Designing a minibinder against the flagellar protein FliT

How can a helix cover greasy side chains while satisfying the charged and polar groups beside them? That is the problem posed by this largely helical site on FliT from Porticoccaceae, approached here with a 91-residue minibinder. All structures and changes in binding come from computation, and none has been checked by experiment.

Target sequence: MNREQIESRERRLEQVIALSQEMLDSADRGQWDEFVSLEQRRRPDMLACFDLPVSATEAPRVRAHIEQLMALNERLTTVLQTAREESARQFRNLQKGRSAVHAYASAG

Starting binder: EEEEEEEEEEEEEEEEAEELYELIYLNFLKQNIKLVYLLYQISINKGGDPKKVQLKALKVIKEYEKKIDKLEKLLEEEEEEVEEEEEEEEE

A model of the two together, with the target as the first chain:
């Protein structure tokens, strides 16, 4: 793994962390359309972060980022579970037509 | 007026939103497993005891796997309920 690939993963991790924080903010405001849009943007960068093993050279540079992202993703998971259990109605505004589920599932 | 039609549309929209929630939530659980794997690699690279690091990672991963299994079962049950409701409406 070369230096350019290491720096690229660090930048992707920083971007994913920022998107994750924005998603938590949107969920706190009940803005679930924004939450889904942010996740659709975040997901490709998340997958790219998982593409290659973390090398010994890269590990000390990205450890804090990965720990922070893990904590954020656990928090996002909990917030979404709670929202699902408490209010299906909050997600009515996410539905633009009938294809949001297909678009998300297909993007994976 | 025709509140029954509006109620039906709202119910369908709520079901689609719930399905989207479940798919995103399932994806988050899978992402969490991958993140644990990356942290495991970092711990090994830093010179941690591979046996202790592996045991800790497995405990956390099993916790997420249990949630994934429960959610996948719930999704299967919801698909069955929708099919039953469609049959009852046709009667």
């Amino acid at each position: 793994m070369n230096r350019e690939q290491i720096e690229s993963r660090e930048r992707r991790l920083e971007q994913v962390i920022a998107l994750s924080q924005e998603m938590l903010d949107s969920a706190d405001r009940g803005q679930w359309d924004e939450f889904v849009s942010l996740e659709q943007r975040r997901r490709p960068d998340m997958l790219a972060c998982f593409d290659l093993p973390v090398s010994a050279t890269e590990a000390p540079r990205v450890r804090a980022h990965i720990e922070q992202l893990m904590a954020l993703n656990e928090r996002l998971t909990t917030v979404l579970q709670t929202a699902r259990e408490e209010s299906a109605r909050q997600f009515r505004n996410l539905q633009k037509g009938r294809s949001a589920v297909h678009a998300y599932a297909s993007a994976g | 007026e025709e509140e029954e039609e509006e109620e039906e549309e709202e119910e369908e929209e709520e079901e689609e939103a719930e399905e989207l929630y479940e798919l995103i939530y399932l994806n988050f659980l899978k992402q969490n497993i991958k993140l644990v794997y990356l942290l495991y690699q970092i711990s090994i690279n830093k010179g941690g005891d591979p046996k202790k690091v592996q045991l800790k990672a497995l405990k956390v991963i099993k916790e997420y796997e249990k949630k994934i299994d429960k959610l996948e079962k719930l999704l299967e049950e919801e698909e069955e309920e929708v099919e039953e409701e469609e049959e009852e409406e046709e009667e």

Each trial mutates the best design so far and is compared with it. Mutated positions always belong to the binder, and the residues they touch belong to the target.

Trial 1. Q: What follows from Q to D at position 31 and K to I at position 67? Q31 hydrogen-bonds to target R42 and N73 and rests on M46 and F50; K67 has no steady partner. A: Predicted binding is reduced. D31 gains a salt bridge to R43 and keeps M46, but loses the hydrogen bonds and F50, while I67 stays free. Either mutation could be responsible, and the starting design stays.

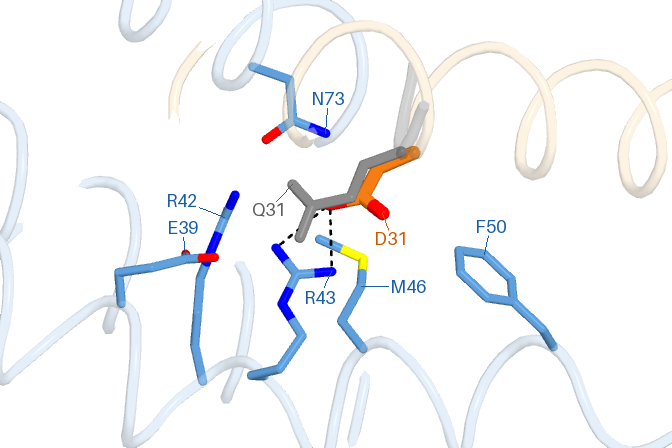
Q to D at position 31 near target R42, R43 and N73, with the old side chain gray, the new one orange and target residues blue. Dashes in these pictures mark polar contacts in a single prediction; the text counts only contacts that most of the models share.

Trial 2. Q: Neither E10 nor E19 touches the target steadily, so what do E to D at position 10 and E to N at position 19 do? A: Predicted binding is essentially unchanged, and neither is kept. The new side chains also find no partner, which probably explains the indifference.

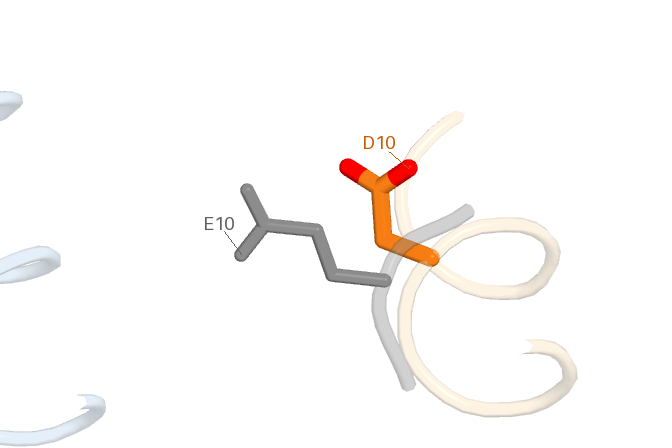
E to D at position 10, with the old binder overlaid on the new pose and no target residue close enough to draw.

Trial 3. Q: What about E to I at position 19, away from the interface, with K to M at position 34, where the lysine lies against target F50? A: The pair is expected to reduce affinity sharply and is dropped. No reliable bound arrangement emerges, so contacts cannot explain the loss.

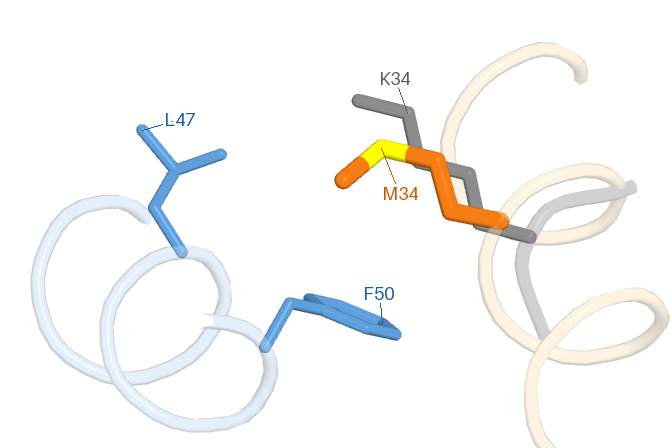
K to M at position 34 beside target L47 and F50.

Trial 4. Q: L35 sits against target F50, L69, M70 and N73, and L39 against I66, E67 and M70. How do L to I at position 35 and L to E at position 39 fare? A: They are predicted to impair binding severely and are discarded. The placement becomes uncertain. Plausibly, isoleucine fits the hydrophobic patch differently, or glutamate is repelled by target E67.

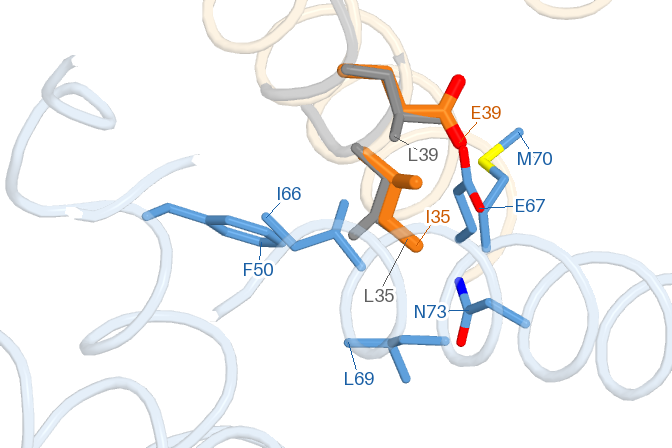
L to I at position 35 and L to E at position 39, overlaid on the earlier pose near target F50, I66, E67 and M70.

Trial 5. Q: What happens with L to M at position 35, in that same patch, and Q to F at position 41? Q41 touches target P53 and hydrogen-bonds to the V54 backbone. A: This variant is predicted to bind far worse, with no dependable pose, and is set aside. Phenylalanine cannot make that hydrogen bond, and methionine may fit less snugly than leucine.

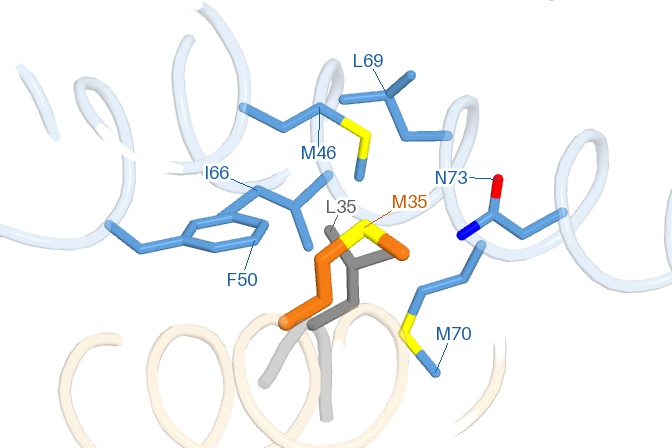
L to M at position 35 among target F50, I66, L69 and M70.

Trial 6. Q: E12 has no steady contact, and L20 leans on target V36. What comes of E to V at position 12 and L to G at position 20? A: Predicted binding barely moves, and neither is retained. Neither new residue engages the target, suggesting that the V36 contact is dispensable.

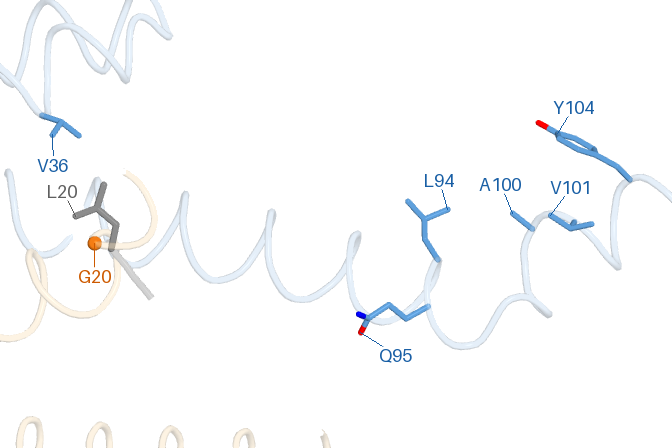
L to G at position 20, with target V36, L94 and Y104 among the residues shown.

Trial 7. Q: How does the design take E to N at position 12, which lacks a partner, with Y to Q at position 21, whose ring meets target L80? A: The combination is computed to be highly unfavorable and is dropped. With no trustworthy model of the complex, the cause remains open.

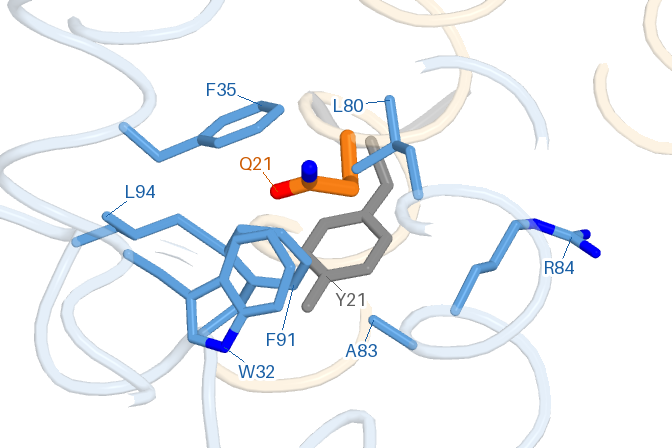
Y to Q at position 21, overlaid on the earlier pose near target W32, F35 and L80.

Trial 8. Q: What results from F to T at position 28 with Q to D at position 31? F28 lies against target F35, E39, L76, T77 and L80, its backbone hydrogen-bonding to N73; Q31 meets R42, M46, F50 and N73. A: The pair is expected to enhance affinity and becomes the best design so far. T28 hydrogen-bonds to R42 and touches N73 and T77, while D31 forms a salt bridge with R43 and retains M46 and F50. Binder I24 now reaches target F35. Small polar groups may suit these arginines, although trial 1 shows that D31 is no guarantee of a gain.

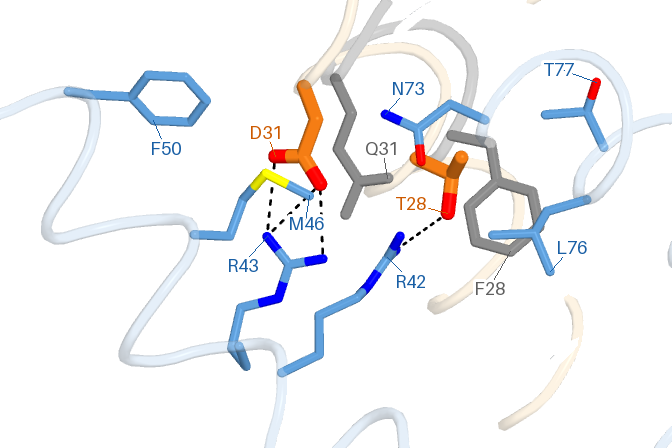
F to T at position 28 and Q to D at position 31 near target R42, R43, N73 and T77.

Trial 9. Q: Y25 covers target T77, L80 and Q81 and hydrogen-bonds to Q81, while N45 hydrogen-bonds to the V54 backbone. What do Y to F at position 25 and N to L at position 45 bring? A: Predicted binding is improved, and both mutations carry forward. F25 keeps the ring's packing, and L45 settles onto loop residues V54, S55 and A56. Nonpolar contact may be worth more here than exposed hydrogen bonds, for which water competes.

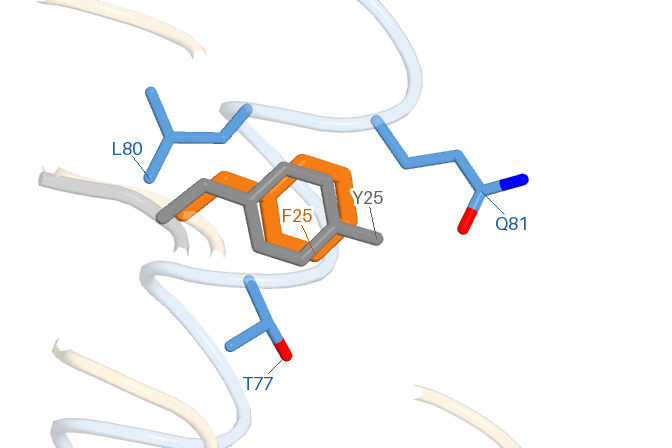
Y to F at position 25 against target T77, L80 and Q81.

Trial 10. Q: What about N to E at position 32 and V to T at position 36? Both old residues touch target M70, and N32 hydrogen-bonds to its backbone and to N73. A: They are predicted to impair binding greatly and are not kept. The binder sits differently: E32 pairs with R42 and still bonds to N73, while T36 loses contact. Leaving M70 may cost more than the salt bridge returns.

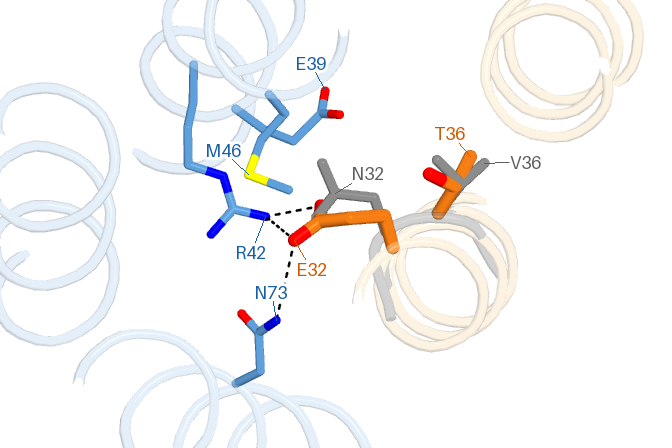
N to E at position 32 and V to T at position 36, with the old binder overlaid on the new pose near target R42, M46 and N73.

Trial 11. Q: What is the effect of E to I at position 7, off the interface, and K to G at position 34, beside target F50? A: Predicted binding stays about level, so neither is adopted. I7 touches nothing steadily and G34 only grazes F50, implying that the lysine's contact contributes little.

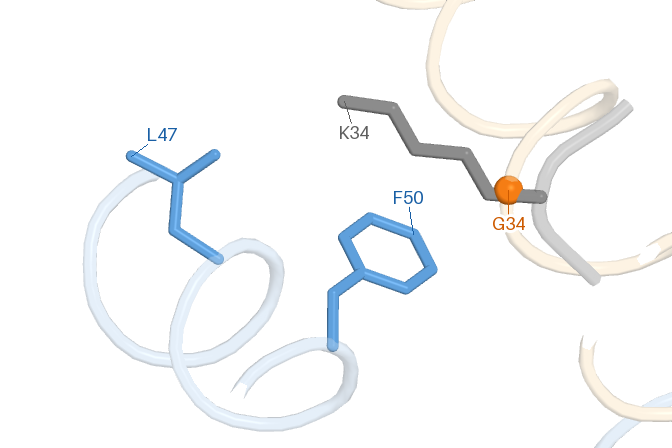
K to G at position 34 near target L47 and F50.

Trial 12. Q: Y21 now rests on target W32 and V36, and L45 on V54, S55 and A56. How do Y to D at position 21 and L to M at position 45 compare? A: The variant is predicted to bind worse and is dropped. D21 merely brushes L80, and M45 loses A56. A charge near nonpolar surface or poorer loop coverage could account for it.

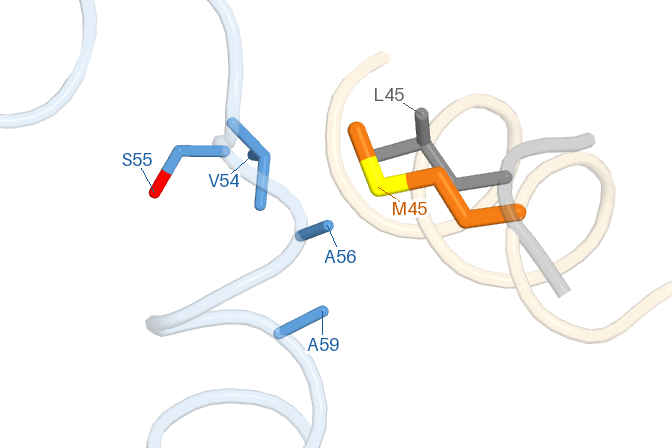
L to M at position 45 beside target V54, S55 and A56.

Trial 13. Q: What follows from K to R at position 34, against target F50, and L to A at position 71, against R84? A: Predicted binding is much the same, and neither carries forward. R34 keeps F50, presumably through its similar hydrocarbon stem, while A71 lets go of R84 at little apparent cost.

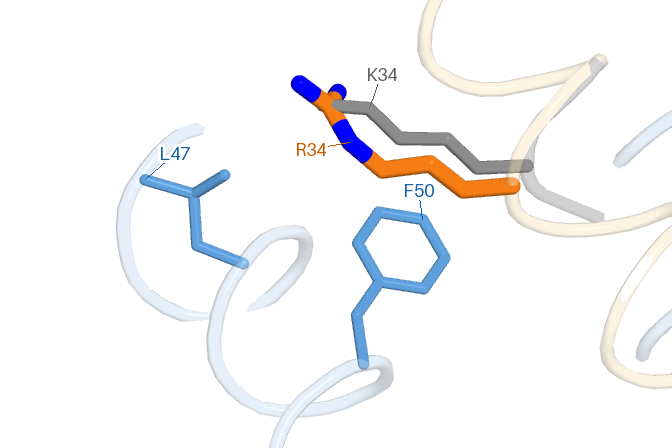
K to R at position 34 next to target L47 and F50.

Trial 14. Q: What happens with Y to A at position 21, which contacts target W32 and V36, and L to A at position 74, which skims R84? A: Predicted binding is about unchanged, and neither is kept. A21 only grazes L80, and A74 still skims R84. Losing the ring alone therefore seems unlikely to explain trial 12.

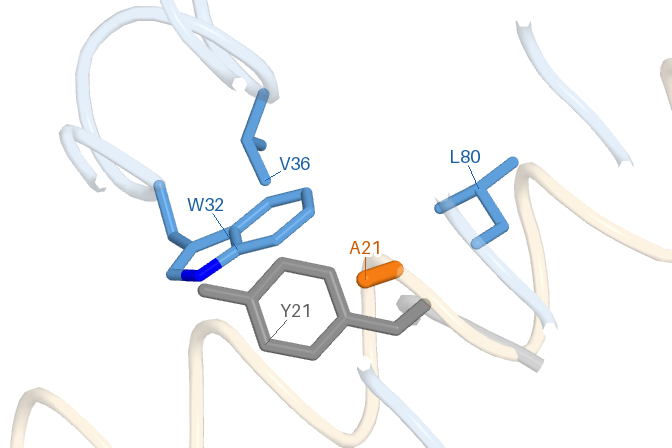
Y to A at position 21 near target W32, V36 and L80.

Trial 15. Q: Q41 hydrogen-bonds to the target's V54 backbone, and L45 covers the same loop. What do Q to M at position 41 and L to Y at position 45 do? A: They are expected to reduce affinity greatly and are discarded. The binder shifts, leaving M41 faintly touching R84 and Y45 on S87, A88 and F91. Losing the hydrogen bond or adding bulk may release the loop.

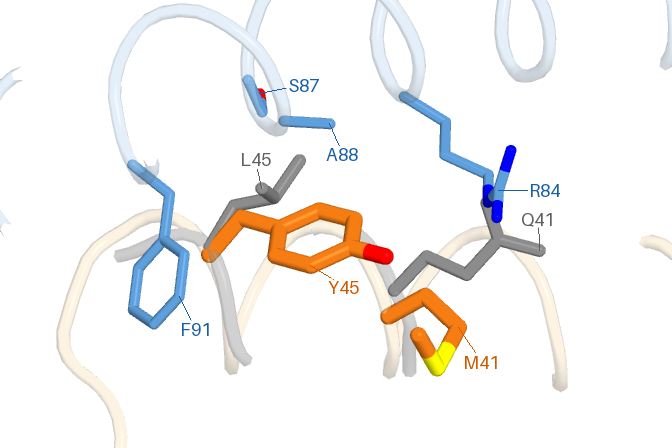
Q to M at position 41 and L to Y at position 45, with the old binder overlaid on the new pose near target R84, S87, A88 and F91.

Trial 16. Q: What about E to A at position 7, which has no partner, and Y to D at position 64? Y64, on the binder's second helix, lies on target M70 and E74 and hydrogen-bonds to E74. A: The change is computed to be strongly unfavorable and is dropped. Neither new residue makes steady contact, and binder K67 loses its salt bridge to target E74. D64 is the likelier cause, since it uncovers M70 and brings negative charge toward E74.

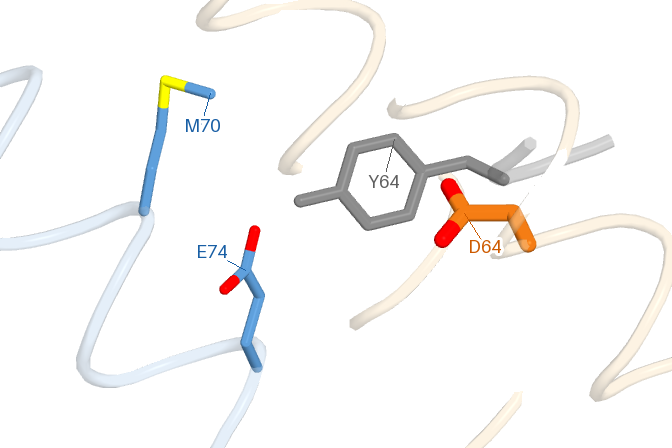
Y to D at position 64 near target M70 and E74.

Trial 17. Q: How do L to E at position 45, on the target's V54 loop, and L to P at position 71, against R84, fare? A: Predicted binding is heavily reduced, and both are abandoned. The pose moves, E45 scarcely reaches V54, and P71 has no partner. Charge may suit the loop poorly, and proline may distort the second helix.

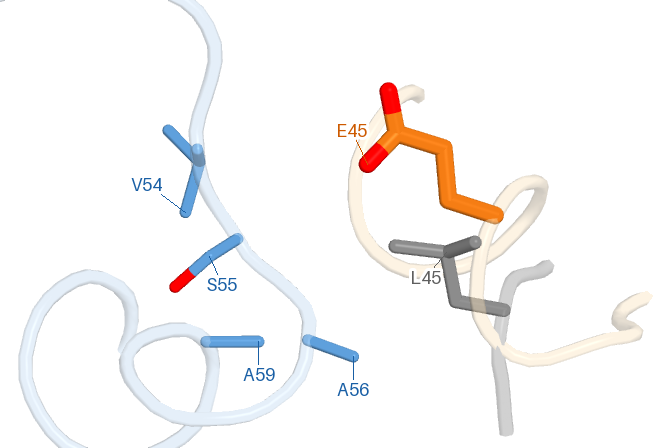
L to E at position 45 near target V54, S55 and A56.

Trial 18. Q: F25 covers target T77, L80 and Q81, and N32 hydrogen-bonds to M70 and N73. What comes of F to S at position 25 and N to L at position 32? A: Predicted binding hardly changes, and neither is adopted. S25 retains only L80, while L32 packs against M70, N73 and E74. New packing may offset the lost ring and hydrogen bonds.

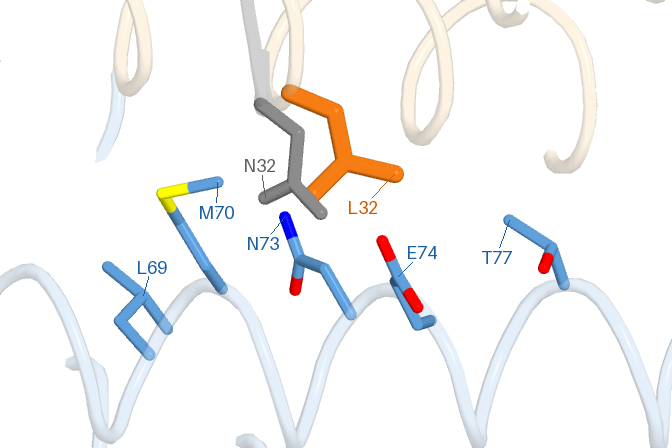
N to L at position 32 among target M70, N73 and E74.

The best design overall is that of trial 9, which is predicted to bind far better than the start, with a confidently modelled interface. It carries Y to F at position 25, F to T at position 28, Q to D at position 31 and N to L at position 45.

Final binder: EEEEEEEEEEEEEEEEAEELYELIFLNTLKDNIKLVYLLYQISILKGGDPKKVQLKALKVIKEYEKKIDKLEKLLEEEEEEVEEEEEEEEE

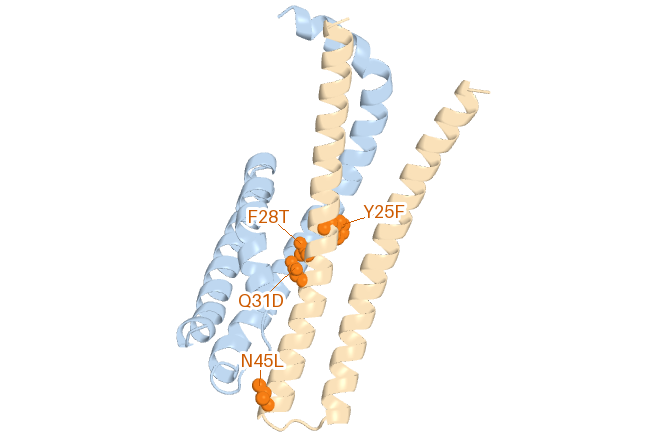
The whole final complex, with the target pale blue, the binder pale orange and side chains that differ from the start as orange spheres.

What does this target want? The predictions favor a nonpolar core, with binder L35, V36, L38, L39 and I42 spanning target F50, V54, I66, L69 and M70. Beside it, they favor small polar T28 and acidic D31 facing target R42 and R43. At the target's loop they prefer binder Q41 for a backbone hydrogen bond and L45 for packing, and on the second helix Y64 to cover target M70 and bond to E74. Binder positions 20, 21, 25, 32 and 34 look more forgiving, though not of every substitution.

The predictions argue against replacing L35 or Q41, placing acids at binder positions 32, 39, 45 or 64, putting a bulky ring at 45, and introducing proline at 71. Because the mutations came in pairs, each single-position preference remains an inference.